# Interface variants of a minibinder against a RelE/ParE family toxin

Target, a bacterial RelE/ParE family toxin from a type II toxin-antitoxin system: MKYTLTVRRVAELDITEAFNHYESVRLGLGHDFLLCLEEALSKIERTPKQYQFMHKELRRCLVHRFPYVVLYFIEDSCIIVTAVLHARKNPSSWDERT

Starting design, a minibinder of 94 residues: SELELRDAVRALRLHLIGMAALAKNLIKLFKKNGYGDLEKKFQRILKEVEGFLEESEAPKNKASFIKRARKVIKDAYKAFVDVIDLTQKIKAAQ

Computed backbone of the complex, before any changes:
Amino acid sequence: MKYTLTVRRVAELDITEAFNHYESVRLGLGHDFLLCLEEALSKIERTPKQYQFMHKELRRCLVHRFPYVVLYFIEDSCIIVTAVLHARKNPSSWDERT
Amino acid sequence: SELELRDAVRALRLHLIGMAALAKNLIKLFKKNGYGDLEKKFQRILKEVEGFLEESEAPKNKASFIKRARKVIKDAYKAFVDVIDLTQKIKAAQ
């Protein structure tokens, strides 16, 4: 089945925040994060139903090497990435992303 | 292949997001601290990066976009590295 993956604006803001954080730690670490994030997005796109539900219809995929998760749901043939958040962030914030 | 080109465009869009974030932060820092020439330099970089971000949503020619976006990212990153010592000195003085 062919899926289209879309990253919501609020998730792009999450990516910006994570990127800024890691670049403040070390020059280039934010780019390493983006590479690992792209790998996670590719894995989601290939097998979107493989990942577990976290809350309601949201599924999560861990970002390799970084303590971040990609939250997404599937609507018809569309994968909608709604959040890219630190894995230990308060789960109540996830309701605002559904 | 078309899939490989689409994956590359998405990856480059993520990096362009990062470049825009860095440029915005430097513009604010240089403006606040009176570095007008550097502020203008990174405003030009941001404008170029934002143009590539807009194109990345639906490039007319993905292969051409990929080649051009990689060069812009490389040039922007070099500009950021060139000012990293200065930015550290500015922050330490605050």

The site was largely helical. It combined hydrophobic target residues, including F19, L34, L35 and L37, with the acidic E12, E38 and E45. Binder helix 1 supplied most of the starting contacts, while helix 3 reached target H31 and the target loop residue L27.

All structures and outcomes were computed by structure prediction, and none was tested experimentally. Each variant was made from the running best, initially the starting design, and compared with it. Changes always refer to the binder.

## Helix 1 across the site

D7H + R13E + I17W made predicted binding much weaker. The variant could not be placed reliably on the target, so its contacts were unknown. Although D7H removed a negative charge near target E45, R13E replaced a salt bridge to target E12 with a like charge, and I17W added bulk where isoleucine had met target E12 and T16. Repulsion or crowding could have been responsible.

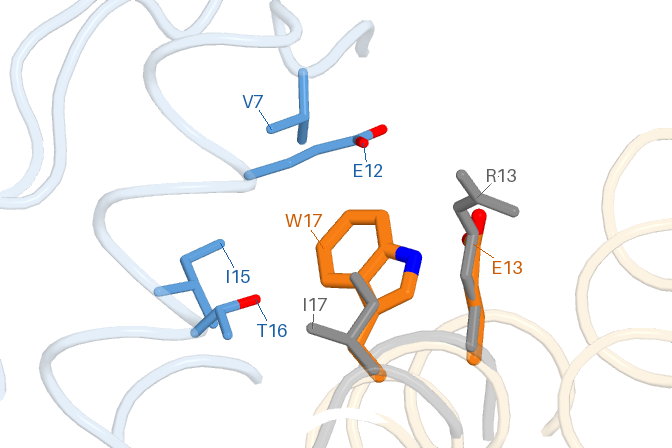
I17W and R13E near target E12, I15 and T16, with old side chains in gray, new ones in orange and target residues in blue. The close-ups each come from a single predicted structure, whose polar contacts are dashed; a bond that most other predictions lack is treated as absent in the text.

With R6L + A11L + I17V, computed binding went down sharply. Binder R6 had paired with target E45, A11 had rested against target E38, and I17 against target E12 and T16. No dependable complex emerged. Leucine may have been too large for the space occupied by alanine, but the three effects could not be separated.

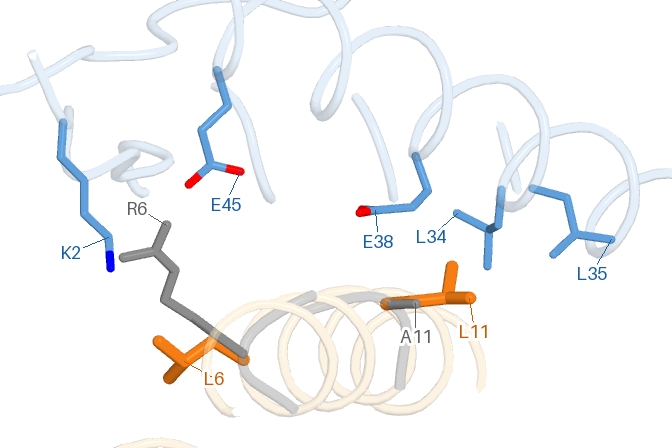
A11L and R6L with target K2, L34, L35, E38 and E45.

Predicted affinity fell steeply for R10Y + G18Y + L22W, and the binding mode became uncertain. Tyrosine could not reproduce the salt bridges from binder R10 to target E38 and E45. The other changes put large rings where G18 had grazed target F19 and L22 had lain against target F19 and E23, so crowding was also plausible.

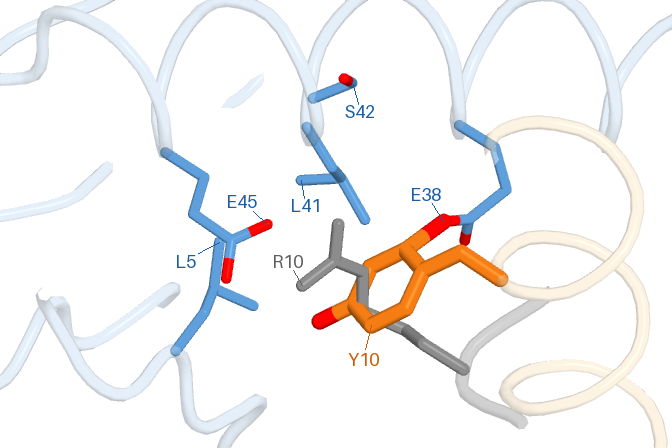
R10Y with target L5, E38, L41 and E45.

L14A + I17V + V81A was predicted to be strongly deleterious. All three changes shortened hydrophobic side chains: L14 had contacted target L37 and E38, I17 had contacted target E12 and T16, and V81 had brushed target L27. Lost packing was a likely cause, although there was no reliable structure to confirm it.

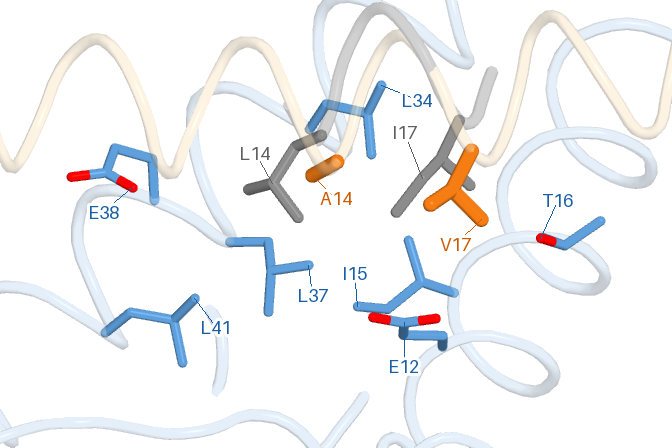
L14A and I17V with target E12, T16, L37 and E38.

## Helix 1 against target H31 to E45

L14W alone lowered predicted affinity greatly and left the binder without a well-defined position. Leucine had fitted against target L37 and E38, in a space that was probably too tight for an indole ring.

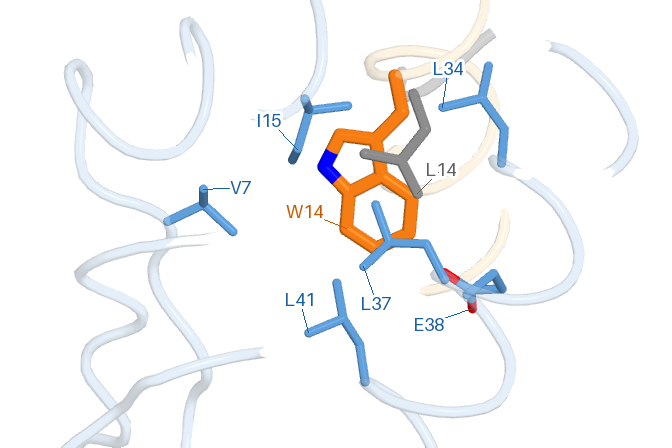
L14W among target I15, L34, L37, E38 and L41.

Predicted binding was much weaker with L14F as well, and no trustworthy arrangement replaced the leucine contacts with target L37 and E38. Because phenylalanine preserved hydrophobicity, the two aromatic variants suggested that this position depended on the size and branched shape of leucine.

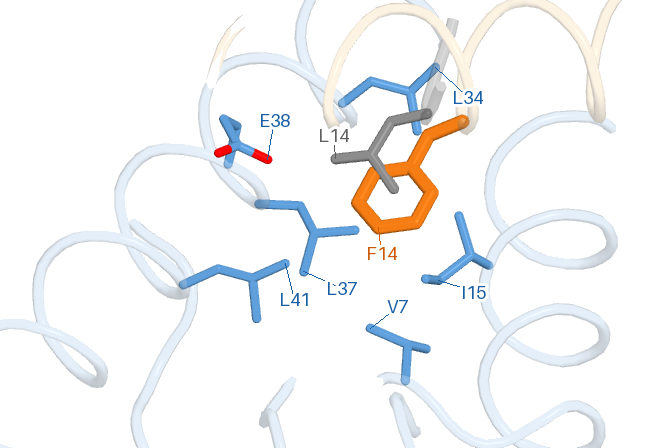
L14F among target I15, L34, L37, E38 and L41.

H15R was predicted to be neutral and was not carried forward. Histidine had nestled against target H31, L34 and L35, whereas arginine made only glancing contact with target L34. The contacts did not explain why this loss was tolerated.

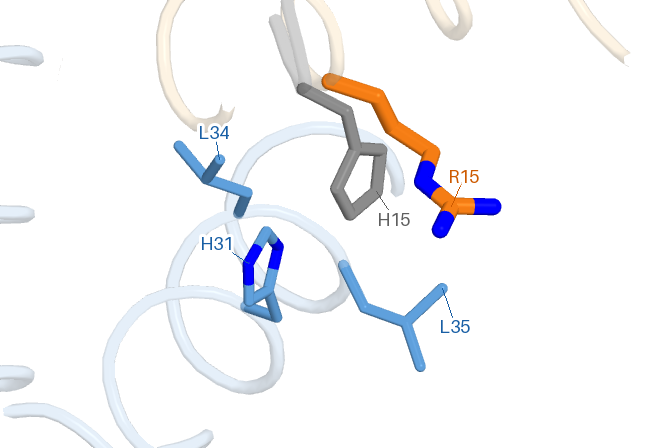
H15R beside target H31, L34 and L35.

For H15V, computed binding went far down, with no credible placement of the binder. Short, β-branched valine may have failed to reach target H31, L34 and L35, or may have suited the helix poorly. Since arginine had been tolerated with little contact, lost packing alone seemed an incomplete explanation.

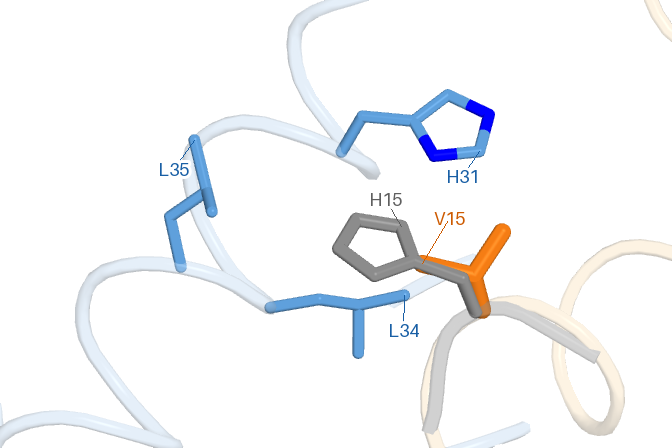
H15V, laid onto the earlier design's pose, beside target H31, L34 and L35.

R10K caused a large fall in predicted affinity. Arginine had bridged target E38 and E45, and with lysine the complex could no longer be modelled with confidence. The charge was unchanged, so the reach of arginine and the multiple hydrogen-bond donors of its guanidinium group probably mattered.

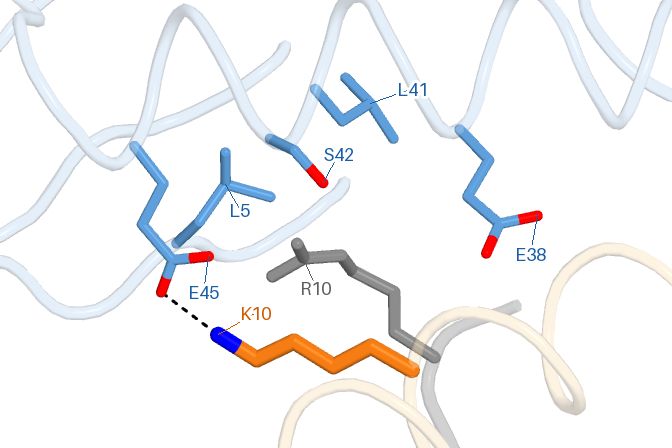
R10K with target E38, L41, S42 and E45.

## The target surface from F19 to L27

I84H made predicted binding stronger and became the running best. Both isoleucine and histidine lay against target L27, so the contacts offered no clear reason. A more polar side chain may have suited a partly exposed position while still covering the leucine.

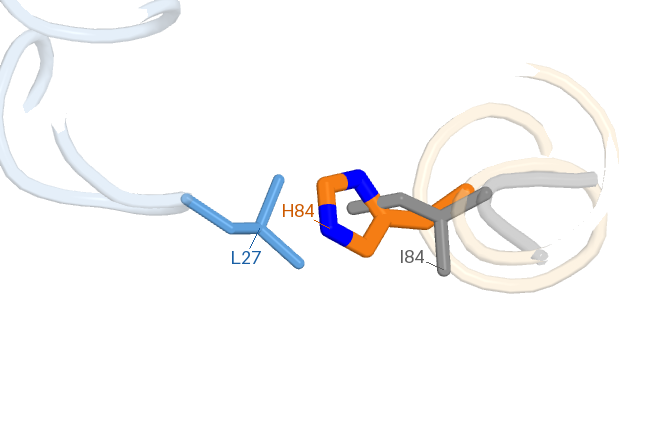
I84H next to target L27.

In that background, L22Y was predicted to be highly deleterious. Leucine had touched both target F19 and E23, but tyrosine retained only E23. New contacts from binder A21 to target T16 and from binder V81 to target L27 did not compensate, which suggested that hydrophobic packing between position 22 and target F19 was valuable.

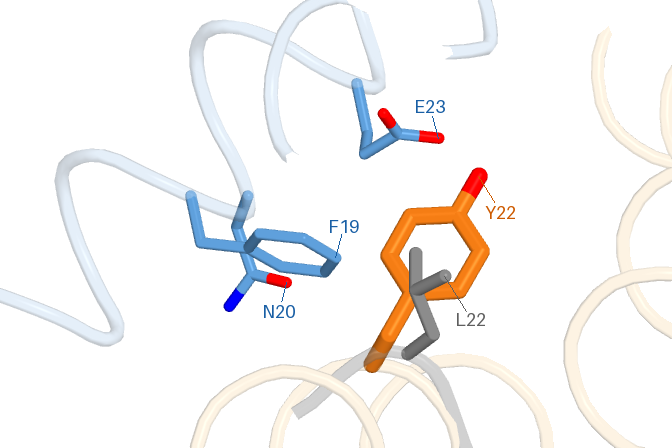
L22Y with target F19, N20 and E23.

## Charged positions on helix 1 and the helix 3 flank

R6E left computed binding about level, and the running best kept its arginine. The salt bridge from binder R6 to target E45 gave way to one from E6 to target K2. With partners of both signs within reach, this position apparently accommodated either charge.

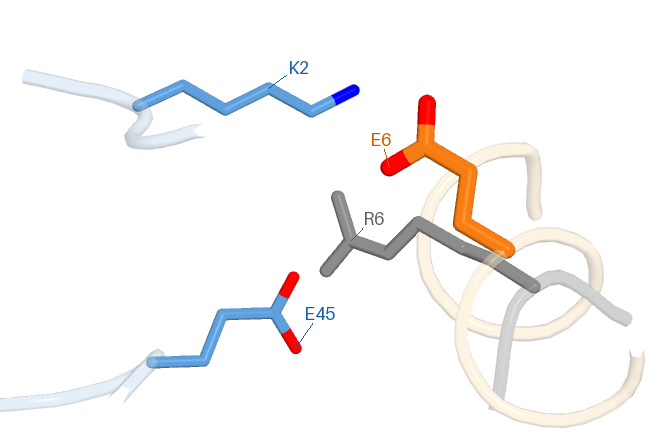
R6E with target K2 and E45.

Predicted binding became far weaker with R6D + L14R + Y77A, for which no reliable geometry was obtained. The changes removed the pairing of R6 with target E45, the leucine against target L37 and E38, and a tyrosine that only skimmed target L27 and G28 in the running best. Given the earlier single changes at positions 6 and 14, burying a charge at 14 was the likeliest cause, although it was not isolated.

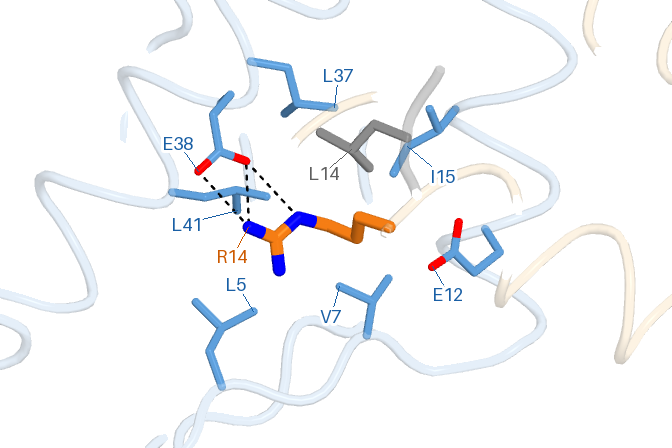
L14R among target I15, L37, E38 and L41.

D7E + I17K + L22F sent computed binding sharply down and left the interface unresolved. D7E kept a negative charge near target E45, I17K put a charge in place of the hydrophobic contact with target E12 and T16, and L22F introduced a ring beside target F19 and E23. The last resembled L22Y, but any of the three could have contributed.

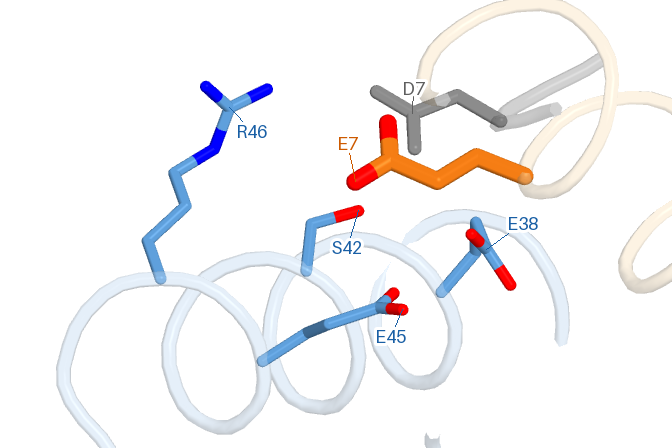
D7E with target E38, S42, E45 and R46.

With L3Q, predicted affinity rose, and the change joined I84H in the running best. Leucine had made no consistent target contact, whereas glutamine formed a hydrogen bond to target E45. Binder R6 meanwhile lost its salt bridge to that glutamate and lay near the like charge of target K2. The neutral amide, a suitable donor for a carboxylate, appeared to outweigh those costs.

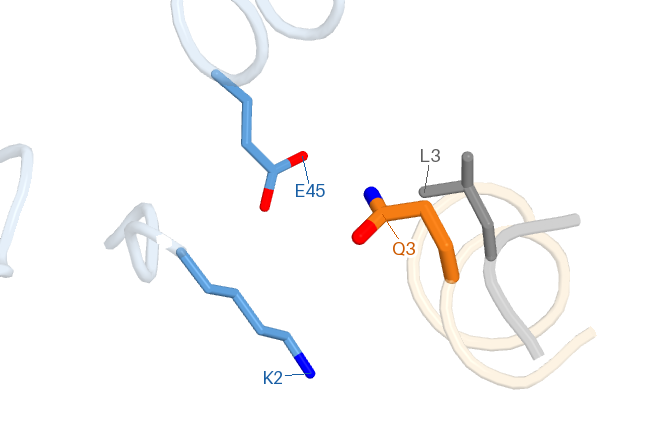
L3Q with target K2 and E45.

D7R + F80V + V81W was predicted to be beneficial, and all three changes were carried into the running best. Aspartate had sat close to the like charges of target E38 and E45, while arginine formed a salt bridge with E45. On helix 3, V80 and W81 both settled against target L27, where F80 had made no steady contact and V81 only a slight one.

Elsewhere, binder R10 gained contact with target L5 but lost target L41 and its salt bridge to target E38, and binder R6 no longer lay near target K2. Better charge complementarity and fuller coverage of the target loop were both plausible contributors, and neither could be credited alone.

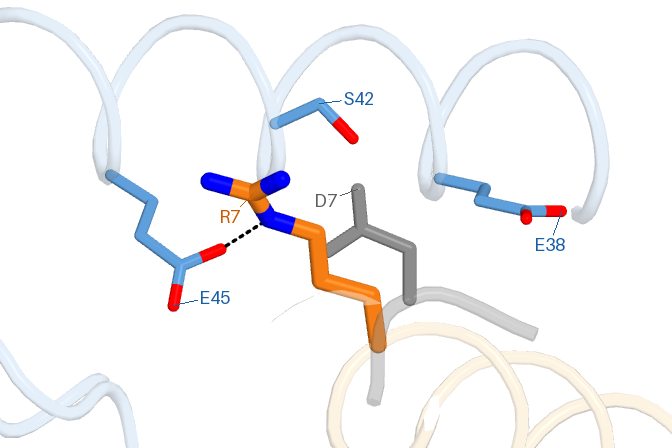
D7R with target E38, S42 and E45.

R13K weakened predicted binding and was not retained. Lysine preserved the salt bridge to target E12, while binder R7 came near the like charge of target R46 and binder R10 regained contact with target L41. The decline may have reflected a poorer pairing geometry for lysine, the new repulsion, or both.

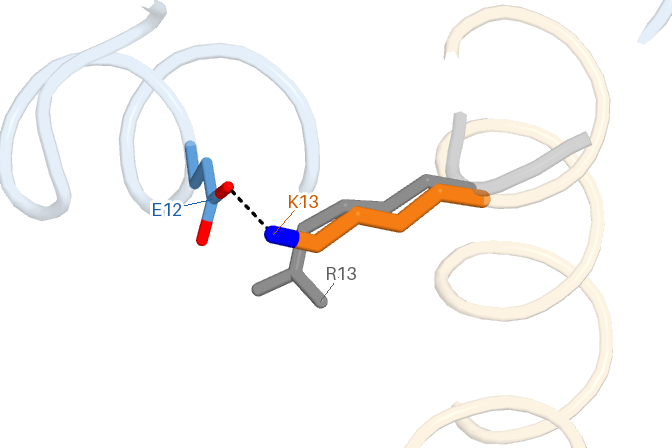
R13K beside target E12.

## The interface as a whole

The overall best design carried L3Q + D7R + F80V + V81W + I84H. Its predicted binding was much stronger than that of the starting design, and its interface was modelled with confidence.

Final sequence: SEQELRRAVRALRLHLIGMAALAKNLIKLFKKNGYGDLEKKFQRILKEVEGFLEESEAPKNKASFIKRARKVIKDAYKAVWDVHDLTQKIKAAQ

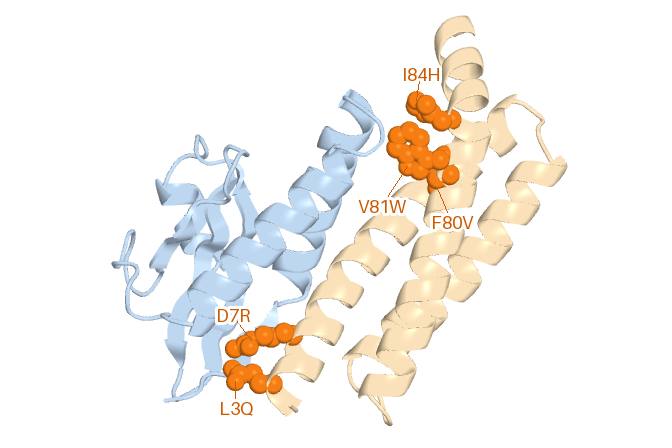
The final complex, with the target in pale blue, the binder in pale orange and side chains that differ from the start as orange spheres.

The predictions favored a binder that met the target's glutamates with arginines: R7 and R10 at target E45, and R13 at target E12. Lysine was an inferior substitute at 13 and a much poorer one at 10. Glutamine was preferred to leucine at position 3, although its hydrogen bond was not among the main contacts of the final complex, and position 6 accepted either arginine or glutamate.

Along the rest of helix 1, the predictions favored leucine at 14, against target L37, and at 22, against target F19 and E23. Position 15 accepted histidine or arginine. Binder A11, I17, A21 and N25 met target E38, E12, F19 and N20, respectively, but none was varied alone. On helix 3, the favored combination gathered V80, W81 and H84 around target L27, with Y77 hydrogen-bonded to target H31.

The clearest changes to avoid, according to the predictions, were aromatic rings at 14, tyrosine at 22, valine at 15 and lysine at 10 or 13. Acidic residues at 7 or 13 and added bulk at 11, 17 or 18 also looked unfavorable, though that evidence came only from variants with several changes.